# Designing a nanobody against a Helicobacter RelE/ParE family toxin

The target is a type II toxin-antitoxin system RelE/ParE family toxin from Helicobacter.

Target sequence: MQLEIQAPAFKEIQKDFDRKTQEQIIEKLAYFAQNYESIIQTKNVEKLQNSDVYKYRLSLDIRAIFITYYEYENGIIVILSVTSRQNAYKSTKMQKYENLANDFLKSHKTPKKEIK

Starting nanobody, numbered sequentially along the chain: DVQLVESGGGLVNPGGSLRLSCAASGRPVSRLTMGWFRQAPGKEREFVVAILTGGETWDAVSLEGRFTISRDNAKNTVYLQINSLRPEDTAVYYCASLGPLNGGLFKKPSGYAYWGQGTLVTVSS

This is the structural model for those sequences.
């Protein structure tokens, strides 16, 4: 699987975690993309409510909120948020995650021609 | 369809500073994740620093903050400032642009689709 971390998620990683933890998060997300098929069958991944938004357990206290997007046969893991376990379980965050997912999907629809 | 040309490499004394340039064409650097890598003789290509499309920067922790990336959108150019040069910094330095939808792979050479030819930095004693 390919891996895309959205800008808001990068900002969360840099703001909310110390440098050692930031490096671990990036390495674990890369590992997740490389081993997606085996990891999604584990209890470390679960679906949020009746949505296409998922949680991945990066550690005891850290969750990645993601969707998958398929362009032809190429699958992409889109990281919407990286946050604490406590924040990831808040129902008030569900609308935020859906908005982030929609922002990604909109930006994928129609690339303009490049200007020289 | 991005073309990258590095310049500014050369011979420098230990403790000196150097600024490398990477002129891009084909796409605006403001819409690209850009990275600097280096390769010493007999070693693998190693991550140095990246600038993401949102302006966030990520450097290799092992390089102790001596390497700073910046960009000039008007000139469509990315820079690498190298301070406190050491003999172990001797390498060919490469500018690269991340492939589409590989933004999480900015520390890996495999995430990059477009590469410059490289510029040699030699630090002598």
């Amino acid at each position: 699987m390919q891996l895309e971390i959205q800008a808001p998620a990068f900002k969360e990683i840099q703001k909310d975690f110390d440098r050692k933890t930031q490096e671990q998060i990036i390495e674990k997300l890369a590992y997740f993309a490389q081993n997606y098929e085996s990891i999604i069958q584990t209890k470390n991944v679960e679906k949020l409510q009746n949505s296409d938004v998922y949680k991945y357990r990066l550690s005891l206290d850290i969750r990645a909120i993601f969707i998958t997007y398929y362009e032809y046969e190429n699958g992409i893991i889109v990281i919407l948020s990286v946050t604490s376990r406590q924040n990831a379980y808040k129902s008030t965050k569900m609308q935020k995650y859906e908005n982030l997912a929609n922002d990604f999907l909109k930006s994928h629809k129609t690339p303009k021609k490049e200007i020289k | 369809d991005v073309q990258l040309v590095e310049s500014g490499g050369g011979l420098v004394n230990p403790g000196g500073s150097l600024r490398l340039s990477c002129a891009a064409s084909g796409r605006p650097v403001s819409r690209l994740t850009m990275g600097w890598f280096r390769q010493a003789p007999g070693k693998e290509r190693e991550f140095v620093v990246a600038i993401l499309t949102g302006g966030e920067t990520w450097d290799a922790v092992s390089l102790e903050g001596r390497f700073t990336i910046s960009r000039d959108n008007a000139k469509n150019t990315v820079y690498l400032q190298i301070n406190s040069l050491r003999p172990e910094d001797t390498a060919v330095y490469y500018c690269a642009s991340l492939g589409p939808l590989n933004g999480g792979l900015f520390k890996k050479p495999s995430g990059y689709a477009y590469w410059g030819q490289g510029t040699l930095v030699t630090v002598s004693s």

Every structure and outcome here reflects a computed view of the interface, not a laboratory measurement.

## Round 1: Glu56 to Tyr and Lys107 to Trp

The binder's Glu56, in CDR2, packs against target Lys11, while its Lys107, in CDR3, forms a salt bridge with target Glu23. For this binder, the pair of mutations is predicted to be roughly binding-neutral, so the starting sequence remains the working design.

Tyr56 touches target Ala7, Phe10 and Lys11, and Trp107 lies against target Glu23, Ile26 and Glu27. The pose shifts, and binder Trp58 gains target Arg19 but loses Ile13 and Gln14. The new packing may simply offset the lost salt bridge and other contacts.

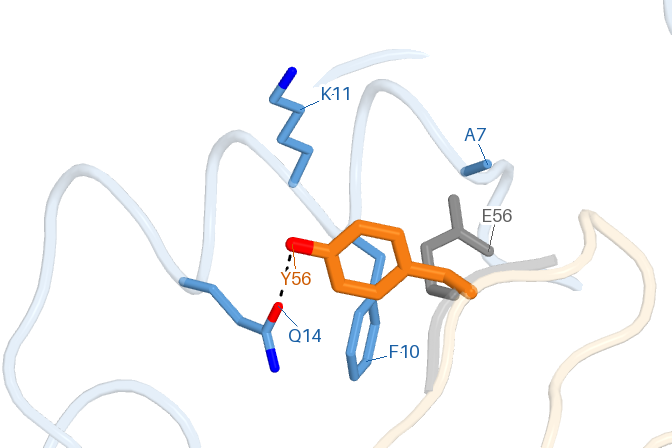
Glu56 to Tyr near target Ala7, Phe10, Lys11 and Gln14, with the old binder laid onto the new pose; in close-ups the old side chain is gray, the new one orange and the target blue. These views use one predicted model apiece and draw its polar contacts as dashes; the description keeps to bonds found in a majority of the models.

## Round 2: Leu52 to Pro and Leu101 to Tyr

Binder Leu52, in CDR2, rests on target Phe10, and Leu101, in CDR3, on target Ile76, Phe104 and His108. In this binder, the mutations reduce predicted binding and are dropped.

No reliable pose emerges. Proline may distort CDR2, or tyrosine may be too large for its site, but the pair cannot tell us which.

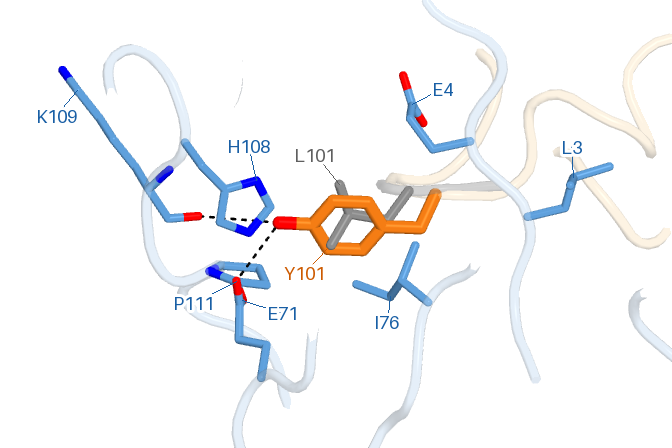
Leu101 to Tyr, with target Glu4, Ile76 and His108 among the residues drawn.

## Round 3: Trp58 to Tyr

Binder Trp58, in CDR2, covers a helical patch of the target: Phe10, Ile13, Gln14, Gln22 and Ile26. With tyrosine here, the predicted affinity falls sharply, and tryptophan stays.

The variant cannot be placed with confidence. Because this mutation comes alone, we can infer that aromaticity is not enough: the patch probably needs the broader indole ring.

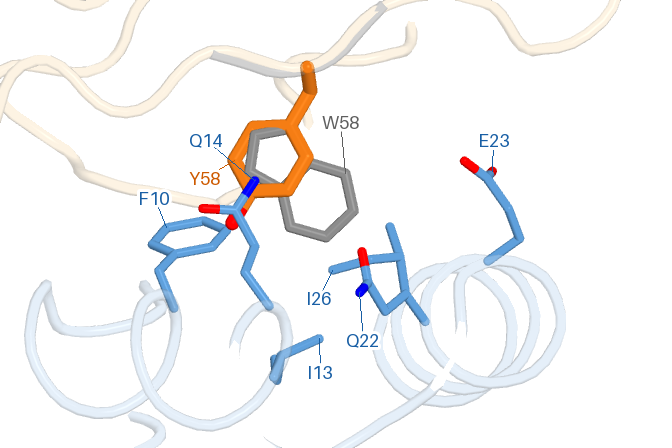
Trp58 to Tyr, laid onto the earlier pose, near target Phe10, Ile13, Gln14, Gln22 and Ile26.

## Round 4: Glu56 to Leu

Binder Glu56 lies against target Lys11. The leucine variant's predicted binding is weaker than that of the working design, and it is set aside.

Its pose is uncertain. Losing a negative charge beside a lysine could matter, but uncharged tyrosine was tolerated in round 1, albeit with a second mutation. Leucine's branched shape may also contribute.

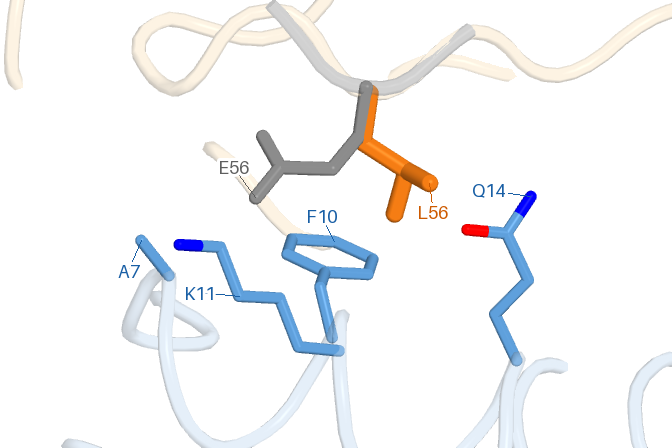
Glu56 to Leu beside target Ala7, Phe10, Lys11 and Gln14.

## Round 5: Gly26 to His and Gly104 to Phe

Binder Gly26, in CDR1, has no consistent contact with the target. Gly104, in CDR3, hydrogen-bonds backbone to backbone with Leu3, in a target strand. For this binder, the mutations are predicted to hinder binding severely, so both glycines stay.

No dependable pose is found. Glycine permits close approach and unusual backbone angles, which makes Phe104 the natural suspect, though His26 could also disturb the binder.

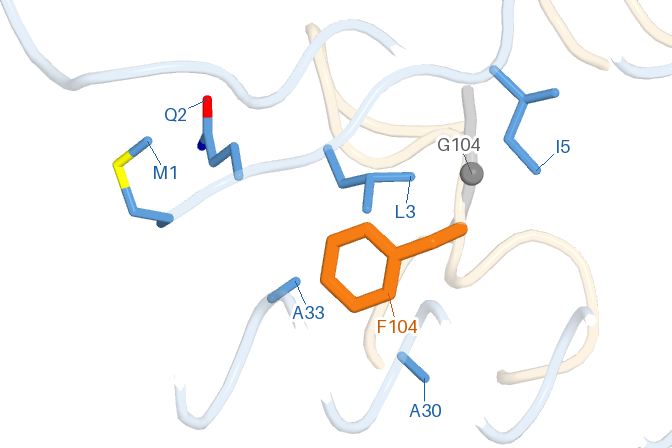
Gly104 to Phe near target Gln2, Leu3, Ile5 and Ala30.

## Round 6: Pro28 to Thr and Asn102 to Glu

Binder Pro28, in CDR1, makes no lasting target contact, and Asn102, in CDR3, only grazes target Gln2, Leu3 and Glu4. In this binder, the pair greatly reduces modelled binding and is discarded.

The binding mode is unresolved. Glu102 might be repelled by target Glu4, or removing the proline might loosen CDR1.

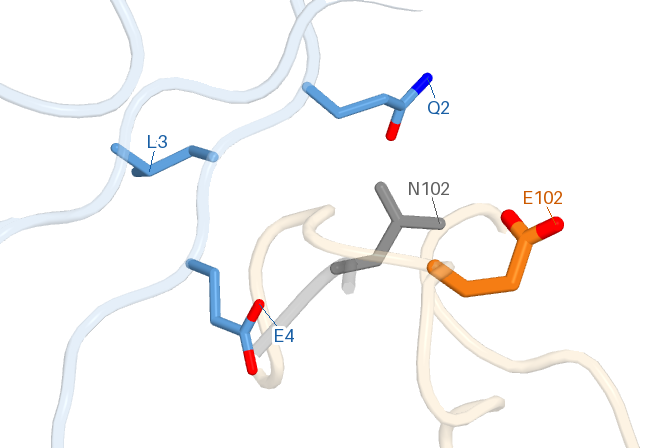
Asn102 to Glu beside target Gln2, Leu3 and Glu4.

## Round 7: Leu52 to Phe and Gly104 to Gln

Binder Leu52 touches target Phe10, and Gly104 pairs with the backbone of target Leu3. With these mutations, the expected affinity falls, and the working design is unchanged.

Again there is no trustworthy pose. Both residues grow, so crowding at either site is plausible.

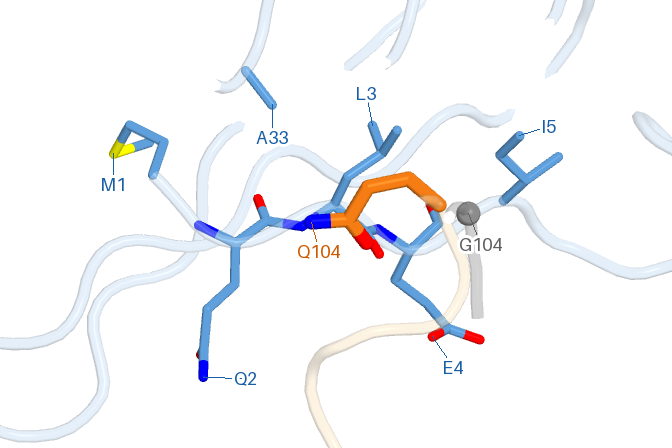
Gly104 to Gln, laid onto the earlier pose, near target Gln2, Leu3, Glu4 and Ile5.

## Round 8: Ser110 to Ala and Ala113 to Asp

Binder Ser110 and Ala113 both lie in CDR3, and neither contacts the target consistently. This variant's predicted binding is much stronger than that of the working design, which it replaces.

The new residues also stay clear of the target. Elsewhere, binder Glu56 now touches target Phe10, and Trp58 gains packing against target Arg19 and a hydrogen bond to Glu23. The mutations may favor a CDR3 shape that seats the whole binder better, but direct contacts do not explain the gain, and neither mutation can be credited alone.

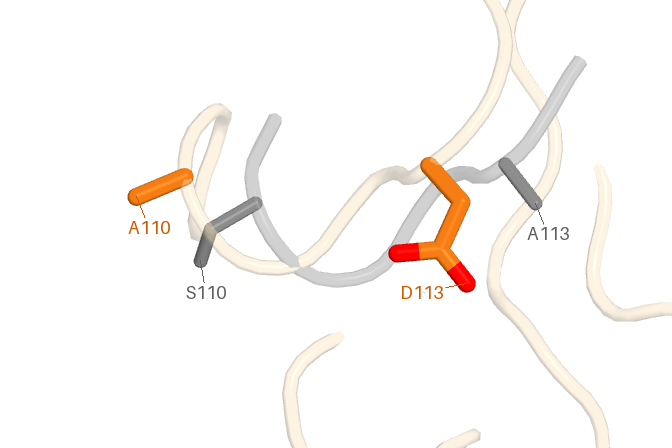
Ser110 to Ala and Ala113 to Asp, with no target residue close enough to draw.

## Round 9: Leu101 to Ser and Leu105 to Tyr

Binder Leu101 now sits against target Glu4, Tyr69, Ile76, Phe104 and His108, with its backbone hydrogen-bonded to Gln2. Leu105, also in CDR3, contacts target Leu3 and Ala30. For this binder, the mutations are expected to hinder binding greatly, and both leucines are retained.

The prediction yields no firm pose. Serine probably leaves a largely nonpolar site underfilled, while tyrosine may crowd the other.

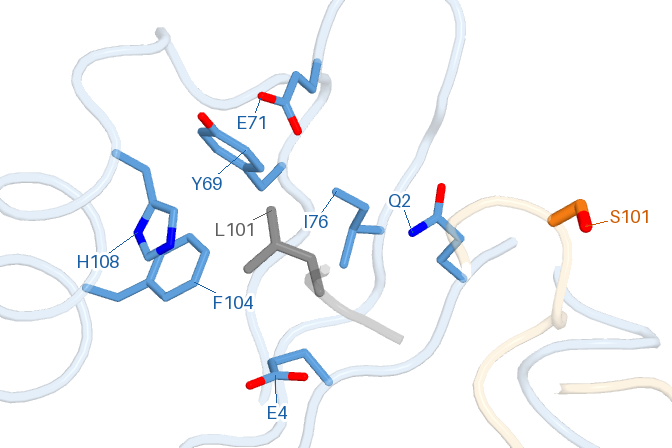
Leu101 to Ser, laid onto the earlier pose, near target Tyr69, Ile76, Phe104 and His108.

## Round 10: Gly104 to Tyr and Phe106 to Ile

Binder Gly104 bonds to the backbone of target Leu3, and Phe106, in CDR3, lies against target Phe10 and Ile26. In this binder, the pair sharply reduces predicted binding and is not kept.

The placement is unreliable. Isoleucine gives up aromatic packing, and tyrosine may obstruct the backbone pairing. Every Gly104 replacement has fared worse, but always alongside another mutation.

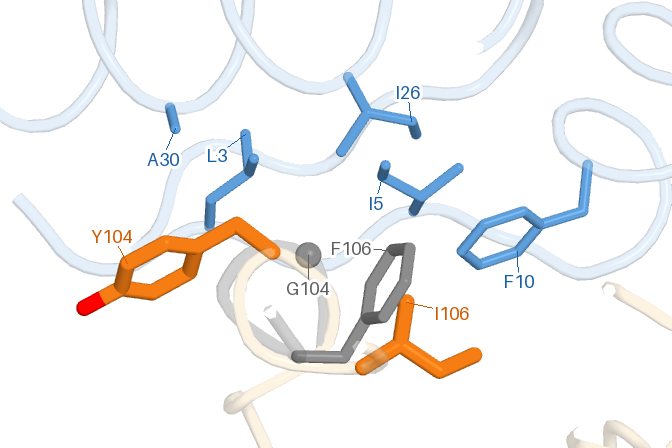
Gly104 to Tyr and Phe106 to Ile near target Leu3, Ile5, Phe10, Ile26 and Ala30.

## Round 11: Gly103 to Ser

Binder Gly103, in CDR3, uses its backbone to hydrogen-bond with target Leu3 and Glu4. With serine here, the predicted affinity rises, and this variant becomes the working design.

Ser103 keeps those bonds, adds side-chain hydrogen bonds to target Glu4 and the backbone of Ile5, and touches Phe10. Binder Trp58 loses some packing against target Arg19 and Glu23. A small hydroxyl side chain apparently reinforces the pairing with the target strand without crowding it.

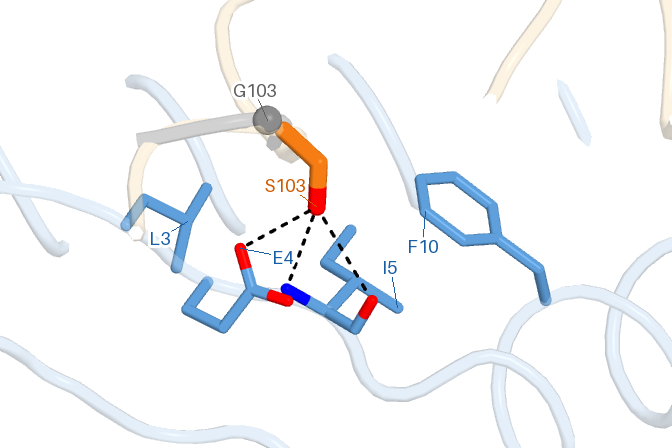
Gly103 to Ser beside target Leu3, Glu4, Ile5 and Phe10.

## Round 12: Asn102 to Leu

Binder Asn102 now packs against target Gln2 and hydrogen-bonds to the Leu3 backbone, while its own backbone bonds to Glu4. The leucine variant's modelled binding is far weaker than that of the working design, so asparagine stays.

Leu102 keeps the Gln2 and Glu4 contacts but cannot make the bond to Leu3. Other losses include binder Pro100's backbone bond to target Gln2 and a salt bridge from binder Glu56 to target Lys11. The amide probably anchors the loop, which also fits round 6, since glutamate cannot donate that hydrogen bond either.

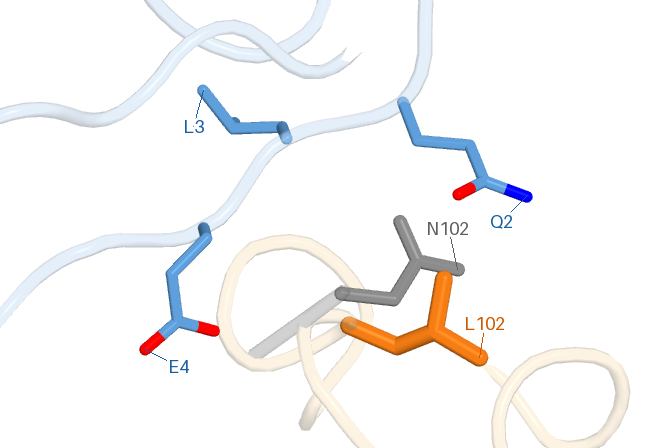
Asn102 to Leu beside target Gln2, Leu3 and Glu4.

## Round 13: Ser103 to Gly and Phe106 to Leu

Binder Ser103 hydrogen-bonds along target Leu3, Glu4 and Ile5, and Phe106 contacts target Phe10 and Ile26. For this binder, the mutations are predicted to hinder binding heavily and are dropped.

No clear pose results. Returning to glycine gives up the gain of round 11, yet earlier designs with Gly103 docked in a defined way. That casts suspicion on losing the Phe106 ring as well.

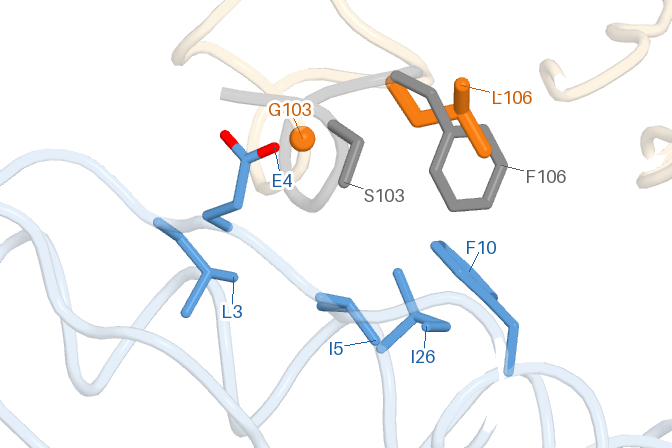
Ser103 to Gly and Phe106 to Leu near target Leu3, Glu4, Ile5, Phe10 and Ile26.

## Round 14: Lys108 to Trp and Gly111 to Ala

Binder Lys108 and Gly111, both in CDR3, lack stable target contacts. In this binder, the mutations boost predicted binding, and both enter the working design.

Trp108 settles against helical target residues Ile26, Glu27 and Ala30, while Ala111 remains away from the target. The added packing is the likelier explanation, although alanine could help by stiffening the loop.

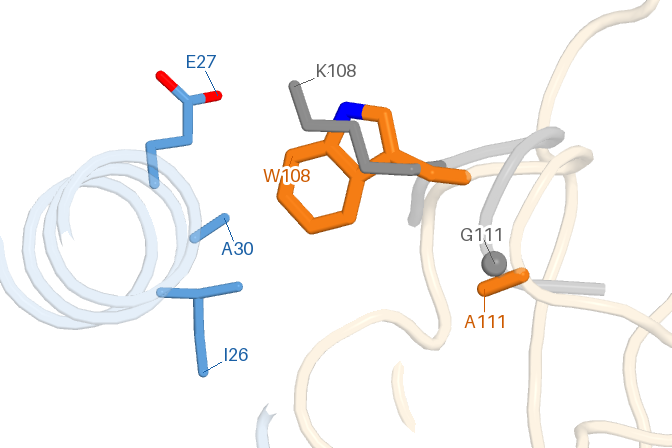
Lys108 to Trp and Gly111 to Ala, with target Ile26, Glu27 and Ala30.

## Round 15: Glu56 to Met

Binder Glu56 rests against target Lys11. With methionine here, the predicted affinity stays about where it was, and glutamate is retained.

Met56 touches target Phe10, Lys11 and Gln14, so extra packing may balance the lost charge. As in round 1, more contacts need not mean a better design. Why leucine fared worse remains unclear from the contacts.

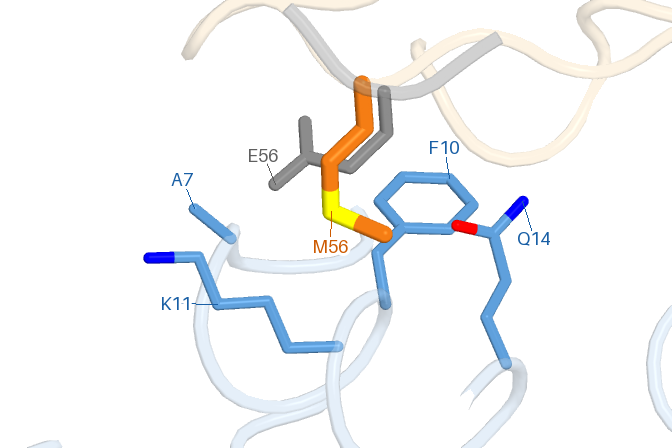
Glu56 to Met beside target Ala7, Phe10, Lys11 and Gln14.

## The final design

The best design comes from round 14 and carries Gly103 to Ser, Lys108 to Trp, Ser110 to Ala, Gly111 to Ala and Ala113 to Asp. Its interface is confidently modelled, and its predicted binding is far stronger than that of the starting nanobody.

Final sequence: DVQLVESGGGLVNPGGSLRLSCAASGRPVSRLTMGWFRQAPGKEREFVVAILTGGETWDAVSLEGRFTISRDNAKNTVYLQINSLRPEDTAVYYCASLGPLNSGLFKWPAAYDYWGQGTLVTVSS

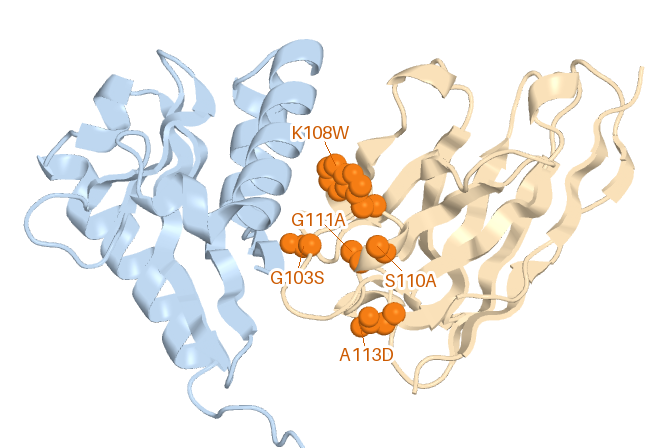
The final complex, with the target pale blue, the binder pale orange and side chains that differ from the start as orange spheres.

## What this target wants from a binder

Along the target strand from Gln2 to Ile5, the predictions favor a close hydrogen-bonding loop: binder Asn102 with its amide, Ser103 with its small hydroxyl, and probably Gly104 with no side chain. Leucines appear to suit the flanks, with binder Leu101 against target Ile76, Phe104 and His108, and Leu105 against target Leu3 and Ala30.

On the target helices, they favor large aromatics: binder Trp58 over target Ile13, Gln14 and Ile26, Phe106 against Phe10 and Ile26, and Trp108 against Ile26 to Ala30. Binder Leu52 adds packing on target Phe10. Salt bridges join binder Asp59 to target Arg19, and binder Lys107 to target Glu23 and Glu27, though neither residue was tested alone. Away from the interface, binder Ala110 and Asp113 are favored as a pair.

The predictions argue most directly against tyrosine at binder position 58 and leucine at 56 or 102. Paired mutations also caution against enlarging Gly104, removing the Phe106 ring, or replacing Leu52, Leu101 or Leu105.